The binder covers a helical surface of a DUF1657 domain-containing protein, where small alanine, glycine and serine residues lie among leucines and longer polar side chains.

Target: MTVQSDLKKALASAQSALGSYSTFAESTQDQSAKQMFQQMAQDMQRHIDQLNSRLSYIEKNNPLNQQ

The binder is an antibody Fv with a heavy chain (HC) and a light chain (LC).

Starting design: VH: QVQLVQSGAEVKKPGSSVKVSCKASGGSIILEIISWVRQAPGQGLEWMGWILPYTNETNYAQKFQGRVIITADESSNTAYMELNSLKSEDTAVYYCAKLSTYIIDGDGSSTVYALAIWGQGTMVTVSS VL: DIVLTQTPLSLPVSLGDQASISCRSSQSLLNSNGNTFFHWYLQKPGQSPKLLIYKVSNRLSGVPDRFSGSGSGTDFTLKISRVEAEDLGVYFCSQTRQILRTTFGAGTKLELK

Predicted structure:
Amino acid sequence: MTVQSDLKKALASAQSALGSYSTFAESTQDQSAKQMFQQMAQDMQRHIDQLNSRLSYIEKNNPLNQQ
Amino acid sequence: QVQLVQSGAEVKKPGSSVKVSCKASGGSIILEIISWVRQAPGQGLEWMGWILPYTNETNYAQKFQGRVIITADESSNTAYMELNSLKSEDTAVYYCAKLSTYIIDGDGSSTVYALAIWGQGTMVTVSS
Amino acid sequence: DIVLTQTPLSLPVSLGDQASISCRSSQSLLNSNGNTFFHWYLQKPGQSPKLLIYKVSNRLSGVPDRFSGSGSGTDFTLKISRVEAEDLGVYFCSQTRQILRTTFGAGTKLELK
């Protein structure tokens, strides 16, 4: 209940941040800032991967989904 | 499992607007990424954009920027796609689809980003 | 903007044939963390597209093992080892980037000779 909902909210927020960093990396002309936003996008993708992996595990092992 | 049911077919005149609805059941739409894809008769699939209602964020394909508005309403659990200034080449079946970020039955341990659940489609015909 | 080029656009077969569909990307789809968000969809006549294979080679639950996906980088292939009547339709490849923008190939129509 609360754990799954919290993970989905975190996932939604992380996805939004990834989108922003990726967009900023494309639009900024300063090479140092571009590299920073690219790295921040990669970091956020790793967070998203962790959240998705946990959500997949929890939902696969949820008794309601197995009935 | 989330199911997506779309509004019925529409016939429109050039220059008018259409608003297609996509109602979700079996789950809440607020935390999902809902994408819109169209298919002209005899043609392939064309991505239009998405909405993530929880963050109120949208992203549109450049071809549709300025003409498309994608929205969602939590209370009715419904997403909407409005296309303005219709032209005959906008005649197509319009689909909503959920962009799944993980797969429950998969043994992959990471992100997927696939359109796993589709609505039935809404035919929009634009003719003089 | 990533362009996906499918070949062939039409693939006539007899039931029981092996079928092979290619999709080539204008840019590498390999992410720095090793993910490739490349997928195959099947659209049967009069139906919505359905996800078939995700992330290059992973069959969605319920997809028969006669379907296999392979490839990397820019070149991807969908194979059907023995075509059945239920496999007929249009196959689309797709890719999705980190900002979740999606592109599709033009489609390959698998049809009876």

Numbering is sequential along each chain, and residues without an HC or LC label belong to the target. Every effect reported here rests on a computed assessment of a modelled interface, and nothing is measured. Each round modifies the current lead, initially the starting design.

## Round 1

What happens with phenylalanine in place of HC Leu52 and arginine in place of HC Ser109?

Prediction: Affinity is much lower, and the starting design stays. HC Leu52 rests on Ala12, while HC Ser109 grazes Asp49 and Ser53. Either larger replacement might crowd the interface, but the variant has no reliable pose to inspect.

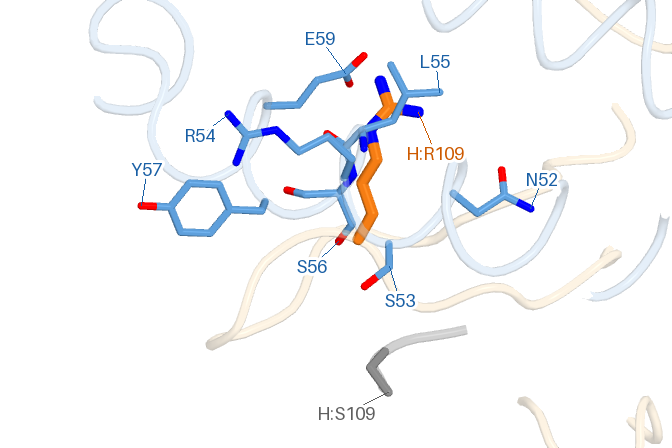
Arginine in place of HC Ser109, overlaid on the earlier pose near Ser53 and Ser56, with the old side chain gray, the new orange and target residues blue. Each close-up shows one of several predicted models, with close polar atoms joined by dashes; the text goes by what most predictions agree on, which may be fewer bonds.

## Round 2

How does the design fare with asparagine in place of HC Thr101 and methionine in place of LC Gln98?

Prediction: Affinity is about the same, so neither is kept. HC Asn101 retains a backbone hydrogen bond to Asn52, drops the other bond and touches Leu11. LC Met98 trades a backbone bond to Gln15 for packing on Gln45. Gains and losses may cancel.

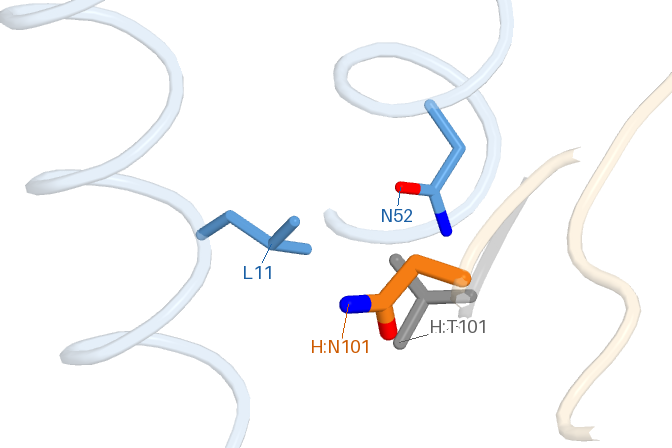
Asparagine in place of HC Thr101, with Leu11 and Asn52.

## Round 3

What about asparagine in place of HC Thr101, with tryptophan in place of both HC Tyr102 and HC Tyr113?

Prediction: Affinity increases, making this the current lead. HC Trp113 still hydrogen-bonds to Gln15 and now covers Leu18, Gln45 and Ile48. HC Trp102 keeps the tyrosine's contacts, and HC Asn101 packs on Leu11 and Asn52. Wider nonpolar burial may outweigh the lost salt bridge between HC Glu32 and Lys8, though no substitution is isolated.

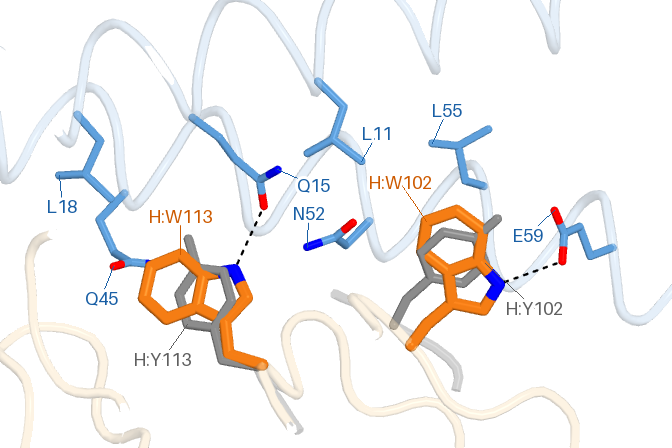
Tryptophan in place of HC Tyr102 and HC Tyr113, with Gln15, Leu18, Leu55 and Glu59.

## Round 4

What follows from aspartate in place of HC Leu52, tryptophan in place of HC Ile104 and phenylalanine in place of LC Leu100?

Prediction: Affinity falls sharply, and all three are dropped. No dependable pose emerges. HC Leu52 packs on Ala12 and Ser16 in the current lead, where burying a charge could be costly. The other two original residues only brush the target.

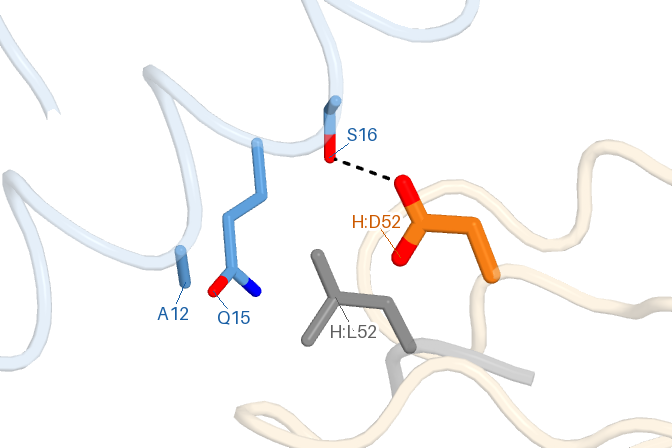
Aspartate in place of HC Leu52, with Ala12, Gln15 and Ser16.

## Round 5

Does anything change with serine in place of LC Asn33 and valine in place of LC Ile99?

Prediction: Affinity holds roughly steady, and the current lead stands. The shorter side chains give up a hydrogen bond to Asp49 and packing on Gln45 and Gly19. A new bond from HC Asn101 to Gln15 may compensate.

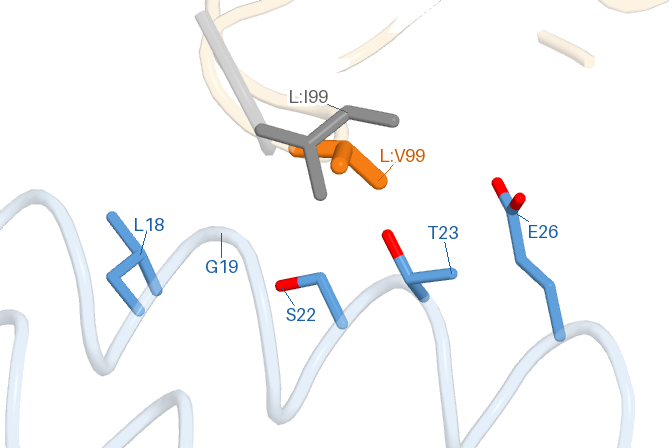
Valine in place of LC Ile99, with Gly19 and Ser22.

## Round 6

What is the effect of serine in place of LC Asn31 and proline in place of LC Ile99?

Prediction: Affinity is higher, and both carry forward. LC Pro99 packs on Leu18, whereas the isoleucine meets Gly19 and Ser22. LC Leu100 also reaches Leu18, and HC Asn101 bonds to Gln15. Better coverage of the leucine may help, while LC Ser31, like its predecessor, hardly meets Gln45.

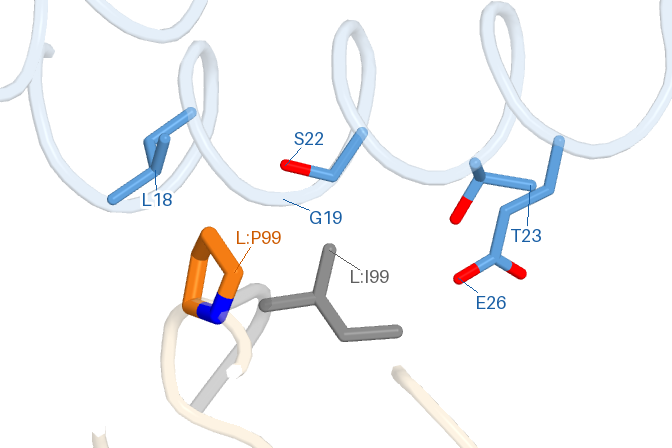
Proline in place of LC Ile99, with Leu18, Gly19 and Ser22.

## Round 7

What comes of proline in place of HC Leu31, alanine in place of HC Glu57 and phenylalanine in place of HC Thr111?

Prediction: Affinity decreases steeply, so the set is discarded. The model finds no convincing pose. HC Leu31 normally packs on Lys8 and Lys9, HC Glu57 bonds to Ser20, and HC Thr111 bonds to Asp49 and Asn52. Alanine and phenylalanine cannot supply those side-chain bonds, a possible cause.

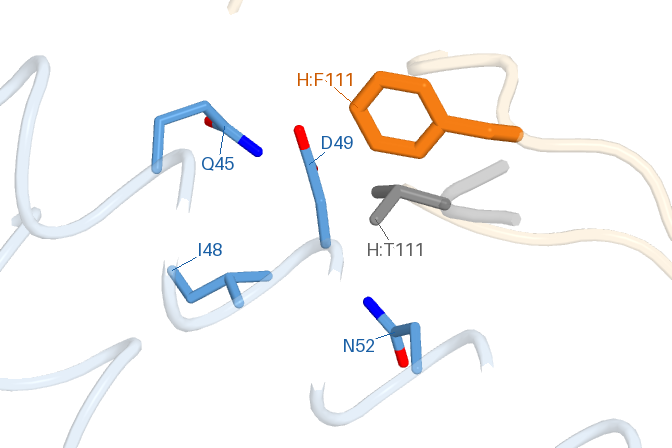
Phenylalanine in place of HC Thr111, with Asp49 and Asn52.

## Round 8

How about arginine in place of HC Glu57, phenylalanine in place of HC Trp113 and glutamine in place of LC Asn33?

Prediction: Affinity is far lower, and none is retained. HC Phe113 lacks a hydrogen-bond donor in its ring and holds only Ile48, losing Gln15, Leu18 and Gln45. LC Gln33 leaves Asp49 for Arg46. These losses seem to outweigh the bonds HC Arg57 makes to Ser20 and Thr23.

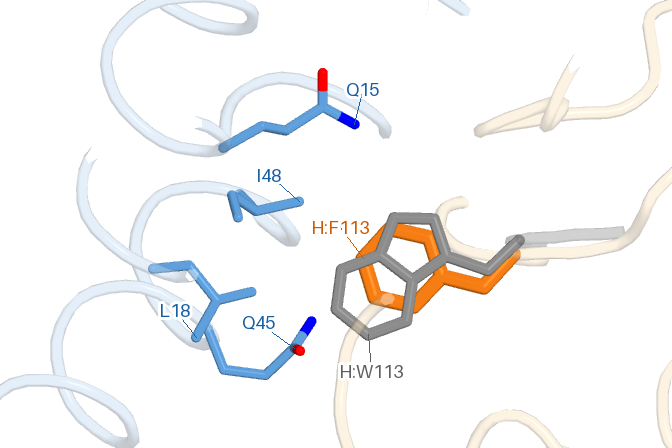
Phenylalanine in place of HC Trp113, with Gln15, Leu18, Gln45 and Ile48.

## Round 9

What results from tyrosine in place of HC Ser109 and asparagine in place of HC Ser110?

Prediction: A large decrease in affinity rules out the pair. Neither serine makes firm contact. HC Tyr109 reaches Ser56, but HC Asn110 has no stable partner, HC Trp113 loses its bond to Gln15, and HC Trp102 leaves Leu55. Extra bulk may displace the loop.

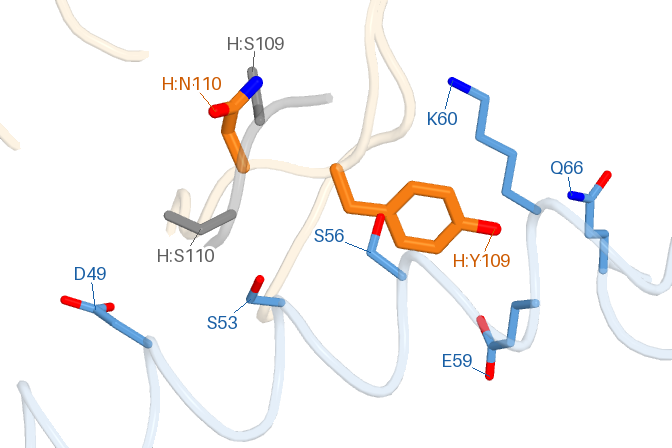
Tyrosine in place of HC Ser109 and asparagine in place of HC Ser110, with Asp49, Ser53 and Ser56.

## Round 10

Where does affinity go with tyrosine in place of HC Asn101 and aspartate in place of LC Asn35?

Prediction: It drops substantially, and the current lead remains. The variant's pose is unresolved. A ring may not fit where HC Asn101 bonds to Gln15 and Asn52, and LC Asp35 could repel nearby Asp49.

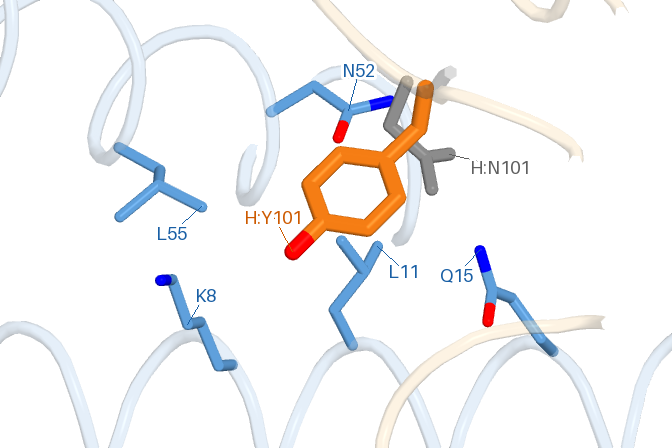
Tyrosine in place of HC Asn101, with Leu11, Gln15 and Asn52.

## Round 11

What happens with tyrosine in place of both HC Trp50 and HC Asn101, plus isoleucine in place of HC Trp102?

Prediction: Affinity is markedly lower, so these are set aside. HC Tyr101 bonds to Gln45 and Asp49 instead of Gln15 and Asn52, suggesting a shifted pose. HC Ile102 loses the tryptophan's hold on Asn52, Leu55, Ser56 and Glu59. Either ring at HC position 50 only skims Gly19.

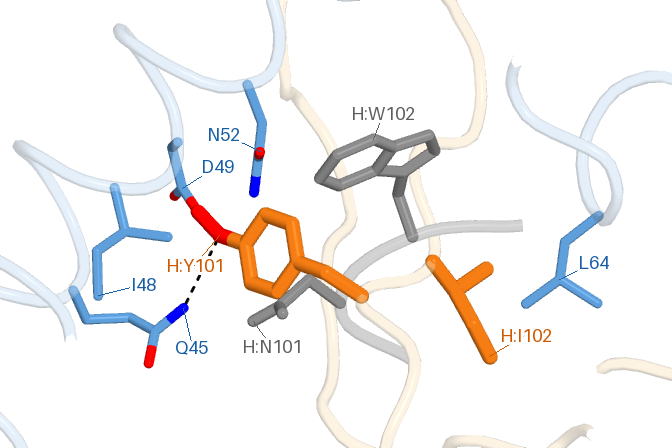
Tyrosine in place of HC Asn101 and isoleucine in place of HC Trp102, with the old binder overlaid on the new pose near Gln45, Asp49 and Asn52.

## Round 12

What about glutamine in place of HC Ile33 and aspartate in place of HC Tyr54?

Prediction: Affinity decreases greatly, and neither survives. No trustworthy pose is found. HC Ile33 lies against Gln15 and HC Tyr54 against Lys9 and Ala12, so the polar replacements may remove useful packing.

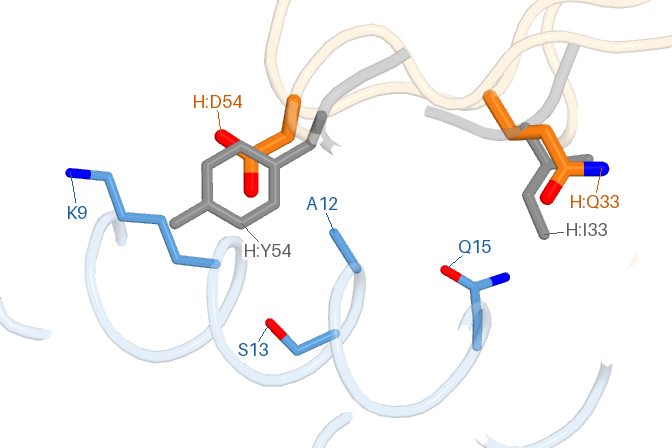
Glutamine in place of HC Ile33 and aspartate in place of HC Tyr54, with Lys9, Ala12 and Gln15.

## Round 13

How does the design respond to asparagine in place of both HC Glu57 and HC Gly108, with glycine in place of LC Pro99?

Prediction: Affinity increases, and this becomes the current lead. HC Asn57 keeps the bond to Ser20 and adds bonds to Ser16, including its backbone. An amide can both donate and accept, which may suit these serines. HC Asn59 gains a bond to Thr23. HC Asn108 and LC Gly99 make only faint contact, and the proline's packing on Leu18 disappears.

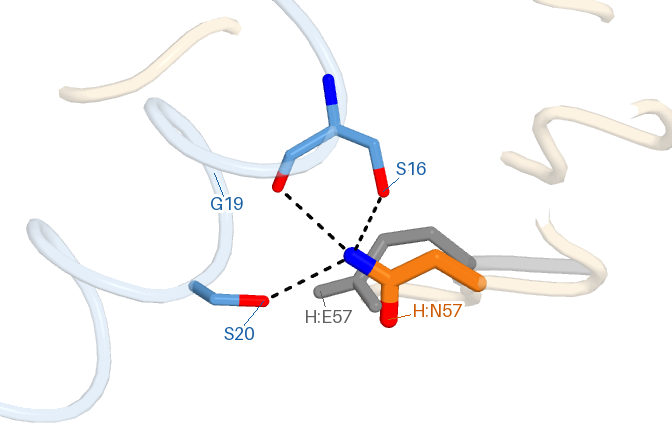
Asparagine in place of HC Glu57, with Ser16, Gly19 and Ser20.

## Round 14

What follows from tyrosine in place of HC Leu31 and isoleucine in place of HC Leu52?

Prediction: Affinity is higher, and both join the current lead. Their partners are unchanged: Lys8, Lys9 and Ala12 for HC Tyr31, and Ala12, Gln15 and Ser16 for HC Ile52. HC Asn108 gains a backbone bond to Ser56. A snugger fit is plausible, but the contacts do not settle the cause.

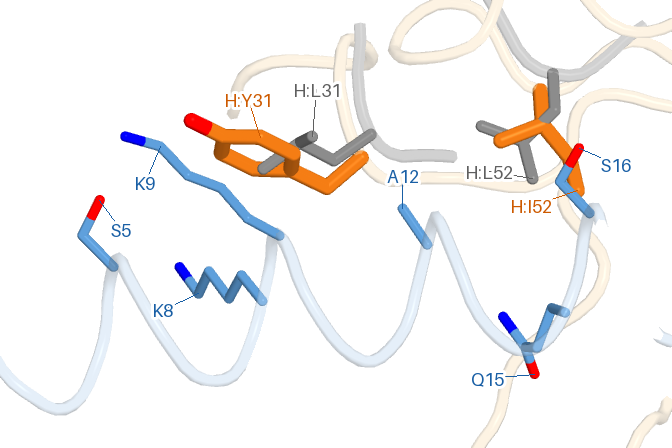
Tyrosine in place of HC Leu31 and isoleucine in place of HC Leu52, with Lys8, Lys9, Ala12 and Ser16.

## Round 15

What is the effect of phenylalanine in place of HC Tyr54, tyrosine in place of HC Trp102 and glutamate in place of LC Gln98?

Prediction: Affinity is much lower, and none is adopted. HC Phe54 moves from Lys9 toward Ser13, while HC Tyr31 and HC Ile52 lose Ala12. HC Tyr102 trades Ser56 and Lys60 for Leu11 and Asn52, and LC Glu98 finds no partner. Loosened packing around Ala12 may be responsible.

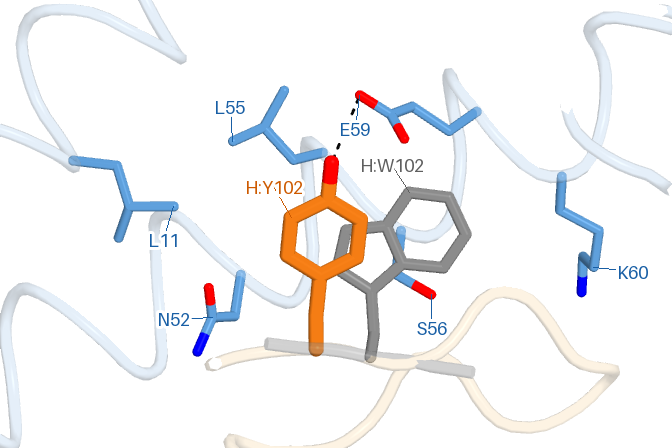
Tyrosine in place of HC Trp102, with Leu11, Asn52, Ser56 and Glu59.

## Round 16

What comes of glutamine in place of HC Gly106 and tyrosine in place of LC Asn35?

Prediction: Affinity is essentially unchanged, leaving the current lead in place. HC position 106 bonds to Lys60 through its backbone either way, and LC position 35 still just grazes Asp49. Neither new side chain appears to add much.

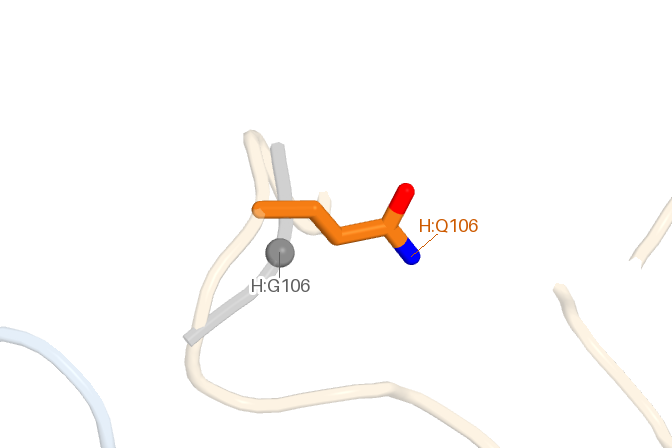
Glutamine in place of HC Gly106, with no target residue near enough to draw.

## Round 17

What happens with aspartate in place of HC Tyr31, threonine in place of HC Ile104 and asparagine in place of HC Thr111?

Prediction: Affinity falls a long way, and the substitutions are dropped. Despite its complementary charge, HC Asp31 scarcely reaches Lys8 and forfeits the ring's packing. HC Asn111 swaps bonds to Asp49 and Asn52 for contact with Gln45. Both losses could matter, while HC Thr104 gives up only a glancing contact with Lys60.

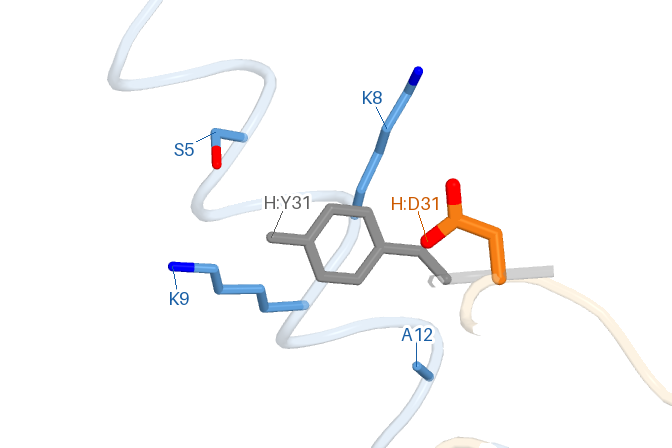
Aspartate in place of HC Tyr31, with Lys8, Lys9 and Ala12.

## What the predictions favor

The best design comes from round 14 and includes the changes from rounds 3, 6 and 13, with glycine at LC position 99. Its predicted affinity is far higher than the start's, and its interface is modelled with confidence.

Final design: VH: QVQLVQSGAEVKKPGSSVKVSCKASGGSIIYEIISWVRQAPGQGLEWMGWIIPYTNNTNYAQKFQGRVIITADESSNTAYMELNSLKSEDTAVYYCAKLSNWIIDGDNSSTVWALAIWGQGTMVTVSS VL: DIVLTQTPLSLPVSLGDQASISCRSSQSLLSSNGNTFFHWYLQKPGQSPKLLIYKVSNRLSGVPDRFSGSGSGTDFTLKISRVEAEDLGVYFCSQTRQGLRTTFGAGTKLELK

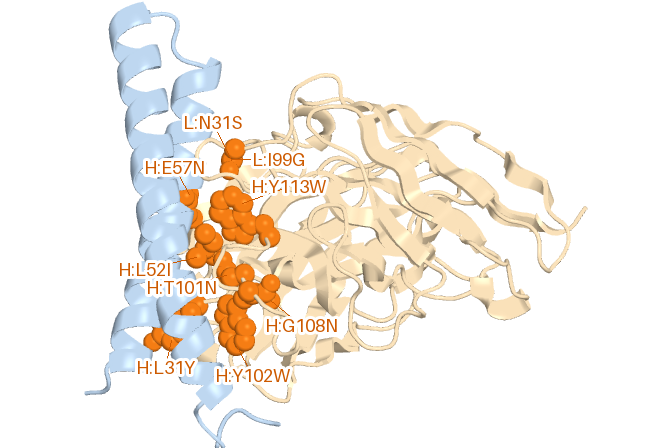
The final complex, with the target pale blue, the binder pale orange and side chains that differ from the start as orange spheres.

Because substitutions come in groups, preferences at single positions are inferences. The predictions favor aromatic and aliphatic packing around Lys8, Lys9, Ala12 and Gln15, supplied by HC Tyr31, Ile33, Ile52 and Tyr54. They also favor large rings in the third HC loop: HC Trp113 covers Leu18, Gln45 and Ile48 while bonding to Gln15, and HC Trp102 lies along Ser56, Glu59 and Lys60.

Compact, neutral hydrogen-bonding side chains suit the polar patches: HC Thr55 and Asn57 at Ser16, the latter also at Ser20, HC Asn101 at Asn52, and HC Thr111 at Asp49 and Asn52.

The predictions argue against aspartate at HC positions 31, 52 or 54, rings at HC positions 52, 101 or 111, extra bulk at HC positions 109 and 110, and smaller replacements for HC Trp102 or Trp113.